# Fitting a two-helix minibinder to a DUF2530 protein

A helical surface rich in leucine, valine, alanine and methionine poses an awkward chemical problem: it offers plenty to bury, but few polar groups to hold a partner in one register. That was the site here, on a DUF2530 domain-containing protein from Planctomycetia. All structures and changes in binding came from computation, not experiment.

Target: MNAPVEKPVDPLWLAEFSCWTMVALAPLLYWVNGPAVSVDQLVVRCVVFGSALAGGIGLRVYKTLRRRG

Starting minibinder, 79 residues: GEEEEEEEELEAILAIVLFVIGNQSLFLREVRDVIRKNPGGPKAPIARFIAEILTHQLRLLISVLVRLEEEIERRRRQQ

Structure prediction before any mutation:
């Protein structure tokens, strides 16, 4: 487990893909569910969307800079 | 040394996976709220579609999380 290829699914790839999935689906969800009805809901929406966007961009940049030789 | 660097990298990846799991779980909560409020409405099939995609991804993330936790525990036992 600790010497050969030990990751059948790359955790960073999956994390990035999940972030981009949330970025893509959030506008649809907000359209379907309607505008935020409270400050708490608005804050949660902003945090979730902002974190997903930052995560997707950050992970893509990180992978680009970490390139495999 | 090298053991500490590898463990730190694995813990960072674990933290990222946990962060994404939490974020996606919050997103799913709102999706399920749409379905709960209007189960027979025209928007419910859209919400179910979103829920299916995210549930599948969340199951994969949890599977990865379990593997990461086992690897970290394995390395701690060898120390």
């Amino acid at each position: 487990m600790n010497a050969p290829v030990e990751k059948p699914v790359d955790p960073l790839w999956l994390a990035e893909f999940s972030c981009w999935t949330m970025v893509a689906l959030a506008p649809l969800l907000y359209w379907v569910n309607g505008p935020a009805v409270s400050v708490d809901q608005l804050v949660v929406r902003c945090v979730v969307f902002g974190s997903a966007l930052a995560g997707g961009i950050g992970l893509r940049v990180y992978k680009t800079l970490r390139r495999r030789g | 040394g090298e053991e500490e660097e590898e463990e730190e990298e694995l813990e960072a990846i674990l933290a990222i996976v946990l962060f994404v799991i939490g974020n996606q779980s919050l997103f799913l909560r709102e999706v399920r709220d749409v379905i709960r409020k209007n189960p027979g409405g025209p928007k419910a099939p859209i919400a179910r579609f979103i829920a299916e995609i995210l549930t599948h991804q969340l199951r994969l993330l949890i599977s990865v999380l379990v593997r990461l936790e086992e690897e970290i525990e394995r390395r701690r036992r060898q120390q």

Each round made one substitution in the template, meaning the best design so far, and was judged against it.

## Helix 1 and the target's polar patch

The first round, E30D, shortened a binder glutamate that lay against target L29, hydrogen-bonded to N33 and Q41, and formed a salt bridge with R45. The variant ranked lower. Aspartate only grazed L29 and made none of the polar links, probably because its carboxylate, one methylene closer to the backbone, could not reach.

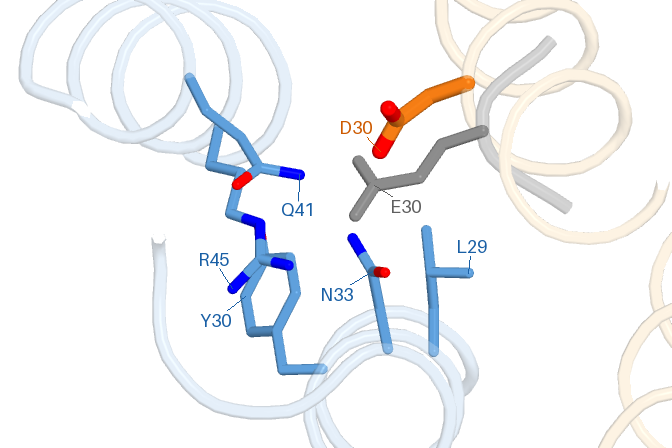
E30D, with the old side chain in gray, the new one in orange, and target L29, Y30, N33, Q41 and R45 in blue. Only one of the repeated predictions is pictured each time, with dashes for its possible hydrogen bonds; the text counts only contacts that most of the models share.

V20F enlarged a helix 1 valine that touched target A15. This was predicted to diminish binding. The ring kept A15 and reached C19, but binder N23 lost its packing against target M22 and V48, and binder F27 left target L25. The bulk seems to have shifted the helix.

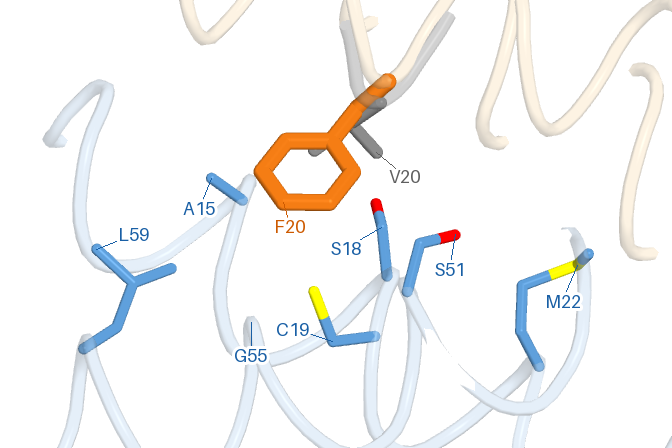
V20F among target A15, S18, C19, M22, S51, G55 and L59.

## The middle of helix 2

L54W put tryptophan in place of a leucine that rested on target L25, and gave a poorer predicted binder. The indole spread across target T21, M22 and L25, while binder F27 lost L25. It may simply have crowded a neighbor out of shared space.

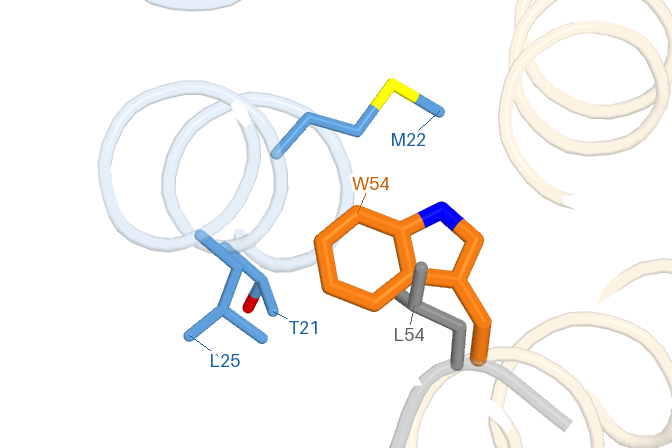
L54W beside target T21, M22 and L25.

Binder Q57 lay against target F17 and T21, hydrogen-bonding to the threonine. With Q57M, the design ranked lower. Methionine kept both neighbors and added S18, but the hydrogen bond disappeared, and binder I53 lost target L25. Extra packing apparently did not pay for leaving the T21 hydroxyl without that partner.

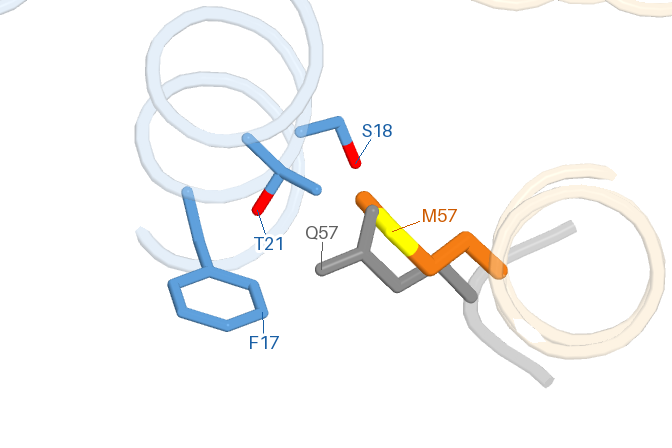
Q57M with target F17, S18 and T21.

## Around target L29

E30W returned to the glutamate that engaged target L29, N33, Q41 and R45. The substitution was predicted to diminish binding. Tryptophan leaned on L29 and R45 without the hydrogen bonds or salt bridge. Read alongside aspartate, this suggested that the position needed both charge and reach.

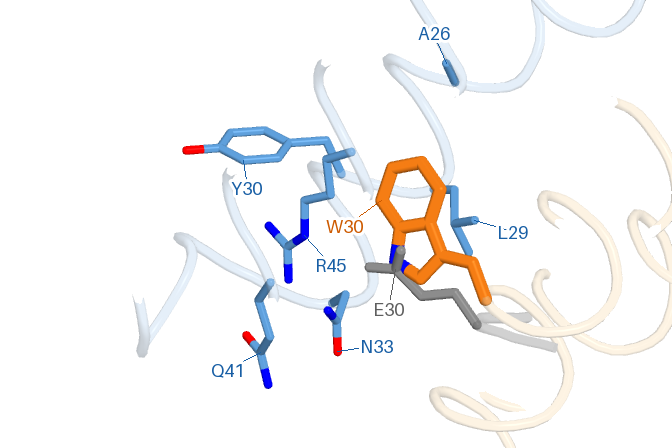
E30W facing target A26, L29, Y30, N33, Q41 and R45.

On helix 2, I50T replaced an isoleucine nestled among target L25, L28 and L29. The result was a far poorer predicted binder. Threonine retained only L25, and across the hairpin binder L26 and E30 lost target V48 and L29, respectively. A smaller, polar side chain probably underfilled the leucine cluster and buried a hydroxyl there.

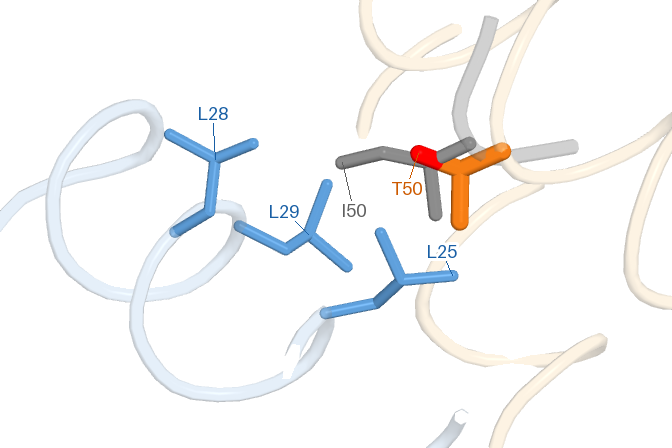
I50T against target L25, L28 and L29.

## The margins of the interface

R75S changed an arginine near the binder's C terminus that had no stable contact with the target. The ranking was essentially unchanged. Serine made no lasting contact either, as expected for a position outside the interface, and the template kept its arginine.

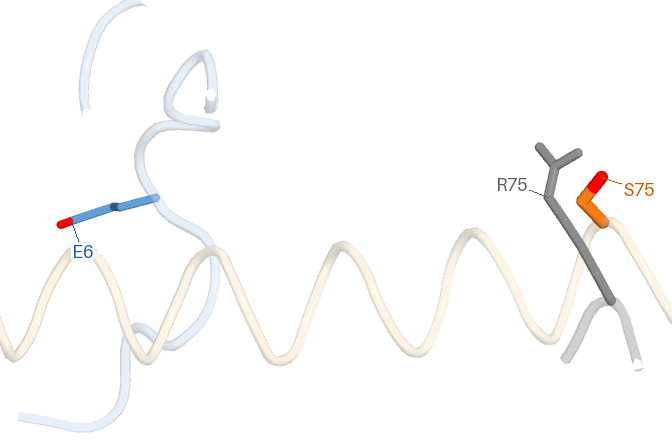
R75S with target E6.

F19K exchanged a helix 1 ring that touched target S51 for a charged chain. Predicted binding stayed about level, and the substitution was not retained. Lysine found no steady partner, so the ring's contact with that small serine had probably contributed little.

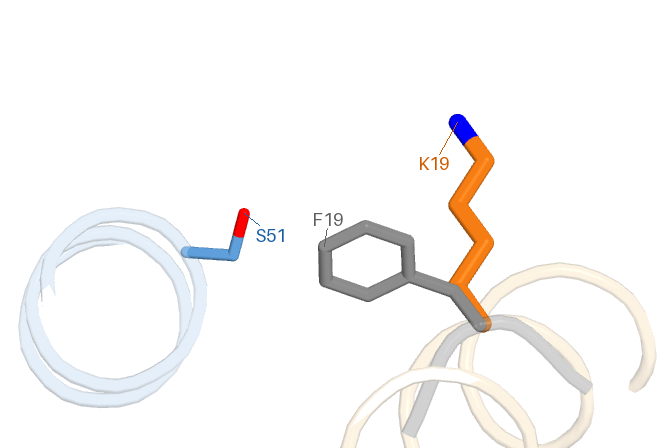
F19K near target S51.

## The hydrophobic center and its rim

F27Y added a hydroxyl to a binder ring seated among target L25, A26, L29 and V48. It ranked lower. Tyrosine traded L25 for M22, and binder N23 and L26 lost, respectively, a hydrogen bond and a packing contact with target V48. This nonpolar pocket likely had trouble accommodating a longer, rigid side chain with a polar tip.

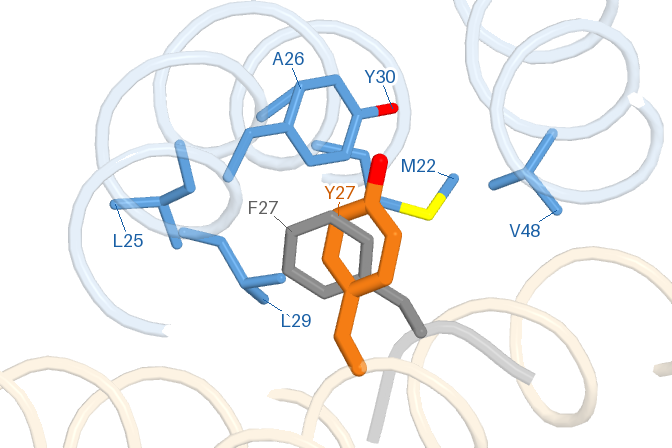
F27Y among target M22, L25, A26, L29, Y30 and V48.

Q24L made a nonpolar residue of the glutamine lying against target M22. The design ranked about the same and was not adopted. Leucine touched the same methionine, suggesting that either side chain supplied enough surface there.

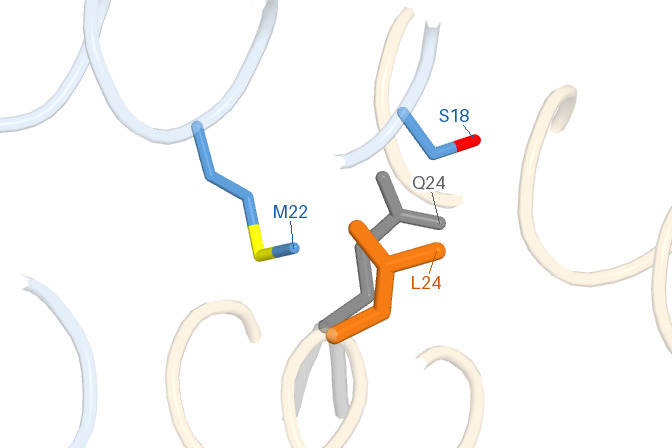
Q24L beside target S18 and M22.

Farther along helix 1, V34I added a carbon to the valine touching target N33. That made a poorer predicted binder. Isoleucine kept N33 and gained L29, with nothing lost elsewhere, so the contacts did not explain the drop.

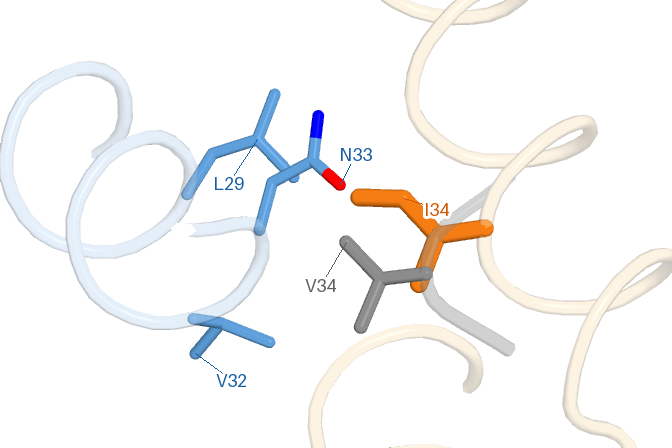
V34I with target L29, V32 and N33.

F27M put a flexible chain where the phenylalanine met target L25, A26, L29 and V48. It was predicted to boost binding, and this design became the template. Methionine contacted target M22, L25, A26 and V48. Binder N23 moved its hydrogen bond from the target's V48 backbone to S51, while binder E30 gained target Y30 and gave up its bond to Q41. Being nonpolar, unlike the tip of tyrosine, and more pliable than either ring, methionine plausibly let the helices settle together.

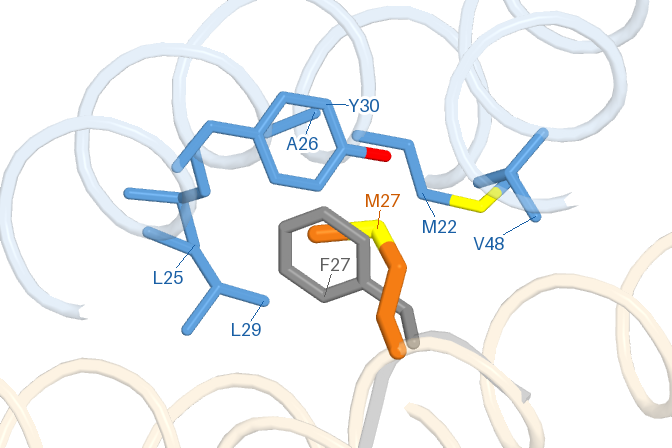
F27M among target M22, L25, A26, L29, Y30 and V48.

In the new template, I46S trimmed a helix 2 isoleucine that covered target L28, W31 and V32. The variant ranked lower. Serine hardly reached those residues, and binder M27 lost target L25. The likely cost was an uncovered hydrophobic patch at the rim.

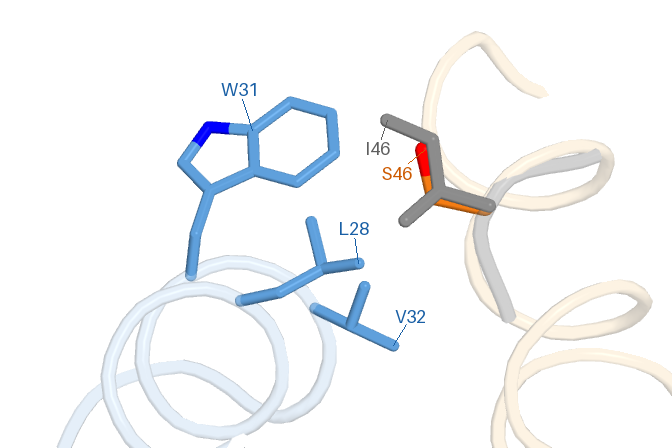
I46S opposite target L28, W31 and V32.

N23L replaced the helix 1 asparagine that touched target M22 and hydrogen-bonded to S51. This was a better predicted binder, so L23 joined M27 in the template. Leucine gave up the hydrogen bond but fitted against target M22, V48 and S51. In such greasy surroundings, burying hydrocarbon was probably worth more than a bond that required stripping water from an amide.

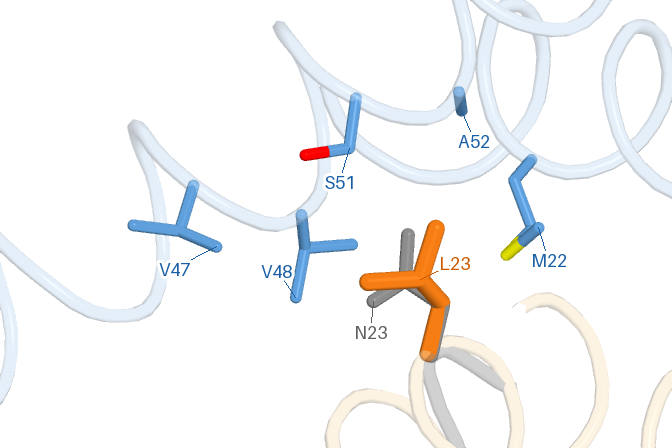
N23L among target M22, V47, V48, S51 and A52.

## The N-terminal end of helix 1

Binder E9 formed a salt bridge with target R66. Changing it to proline, E9P, was predicted to diminish binding. The bridge vanished, and proline merely brushed target Y62. Proline also lacks the backbone NH that a helix uses, so lost charge pairing and local distortion could both have contributed.

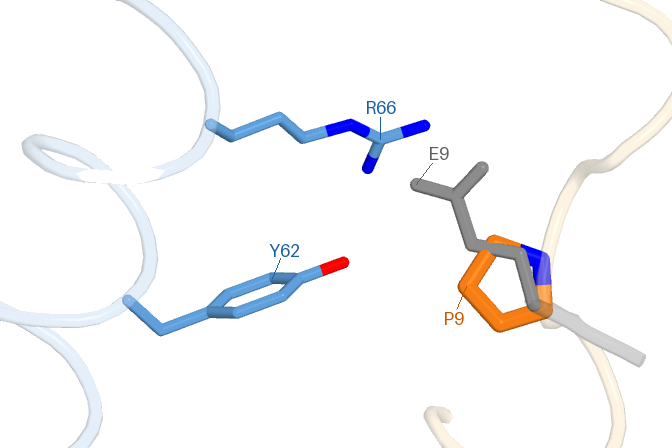
E9P near target Y62 and R66.

## The target's leucine cluster

I50M offered an unbranched hydrophobic chain in place of the isoleucine among target L25, L28 and L29. It ranked far lower. Methionine touched the same leucines, but neighboring contacts shifted: binder L54 replaced I53 against target L25, and binder E30 lost target Y30. The contacts alone hardly accounted for so large a fall. Together with threonine, it suggested a need for isoleucine's combination of size, branching and nonpolar character.

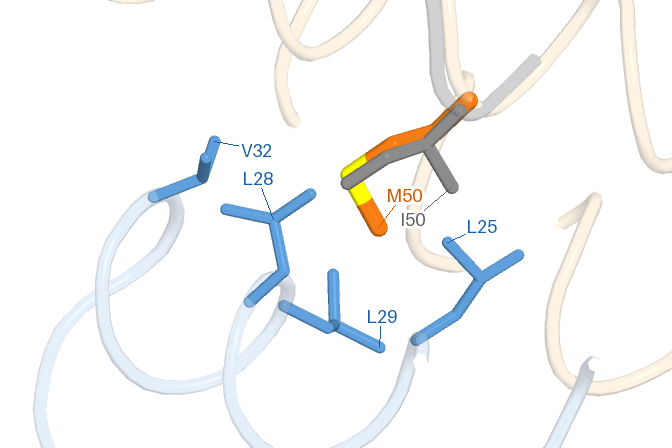
I50M against target L25, L28, L29 and V32.

V31A pared back a helix 1 valine that touched target L29. Predicted binding showed no clear change, and valine stayed in the template. Alanine still reached L29, so the extra methyl groups seemed dispensable.

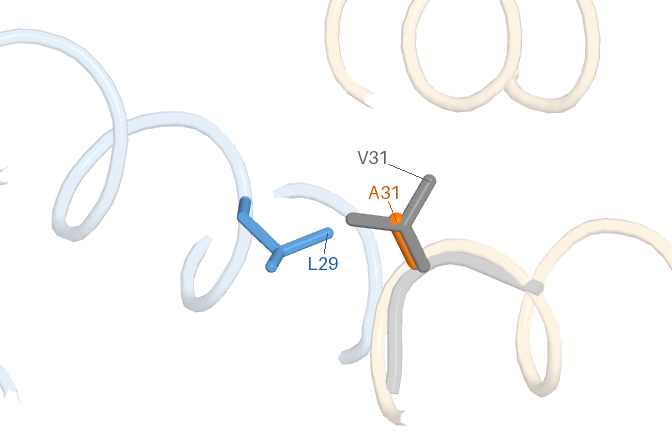
V31A beside target L29.

## The whole interface

The best design carried F27M and N23L. It ranked far higher than the start, and its interface was predicted with confidence.

Final sequence: GEEEEEEEELEAILAIVLFVIGLQSLMLREVRDVIRKNPGGPKAPIARFIAEILTHQLRLLISVLVRLEEEIERRRRQQ

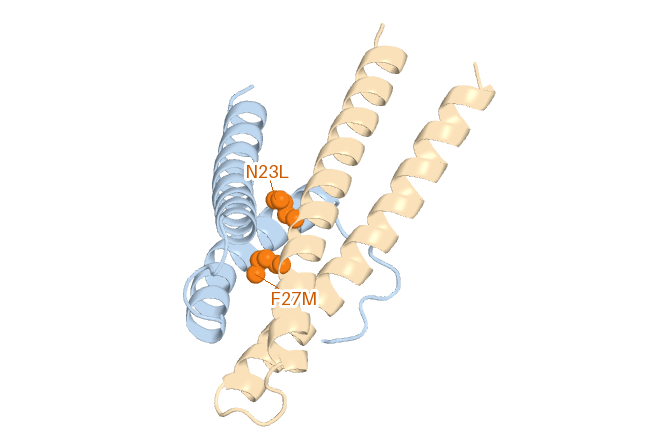
The final complex, with the target in pale blue, the binder in pale orange, and the substituted side chains L23 and M27 as orange spheres.

The predictions favored an aliphatic center whose shape was matched position by position. On helix 1, that meant leucine at binder position 23, between target M22, V48 and S51, and methionine at 27, in the pocket lined by target M22, L25, A26, L29 and V48. On helix 2, it meant isoleucine at 50 against the target's leucine cluster, and a substantial hydrophobic side chain at 46 over target L28 and V32. Hydrophobic residues were not interchangeable: the methionine favored at binder position 27 was strongly disfavored at 50.

Around that center, the predictions favored keeping polar pairs of suitable reach: binder E30 with target R45 and N33, binder Q57 with target T21, and binder E9 with target R66. Binder positions 19, 24, 31 and 75 tolerated the one alternative tried at each. The changes to avoid in the binder, by these predictions, were extra bulk at 20, 34 or 54, hydroxyl-bearing side chains at 27, 46 or 50, and substitutions that broke the polar pairs at 9, 30 or 57.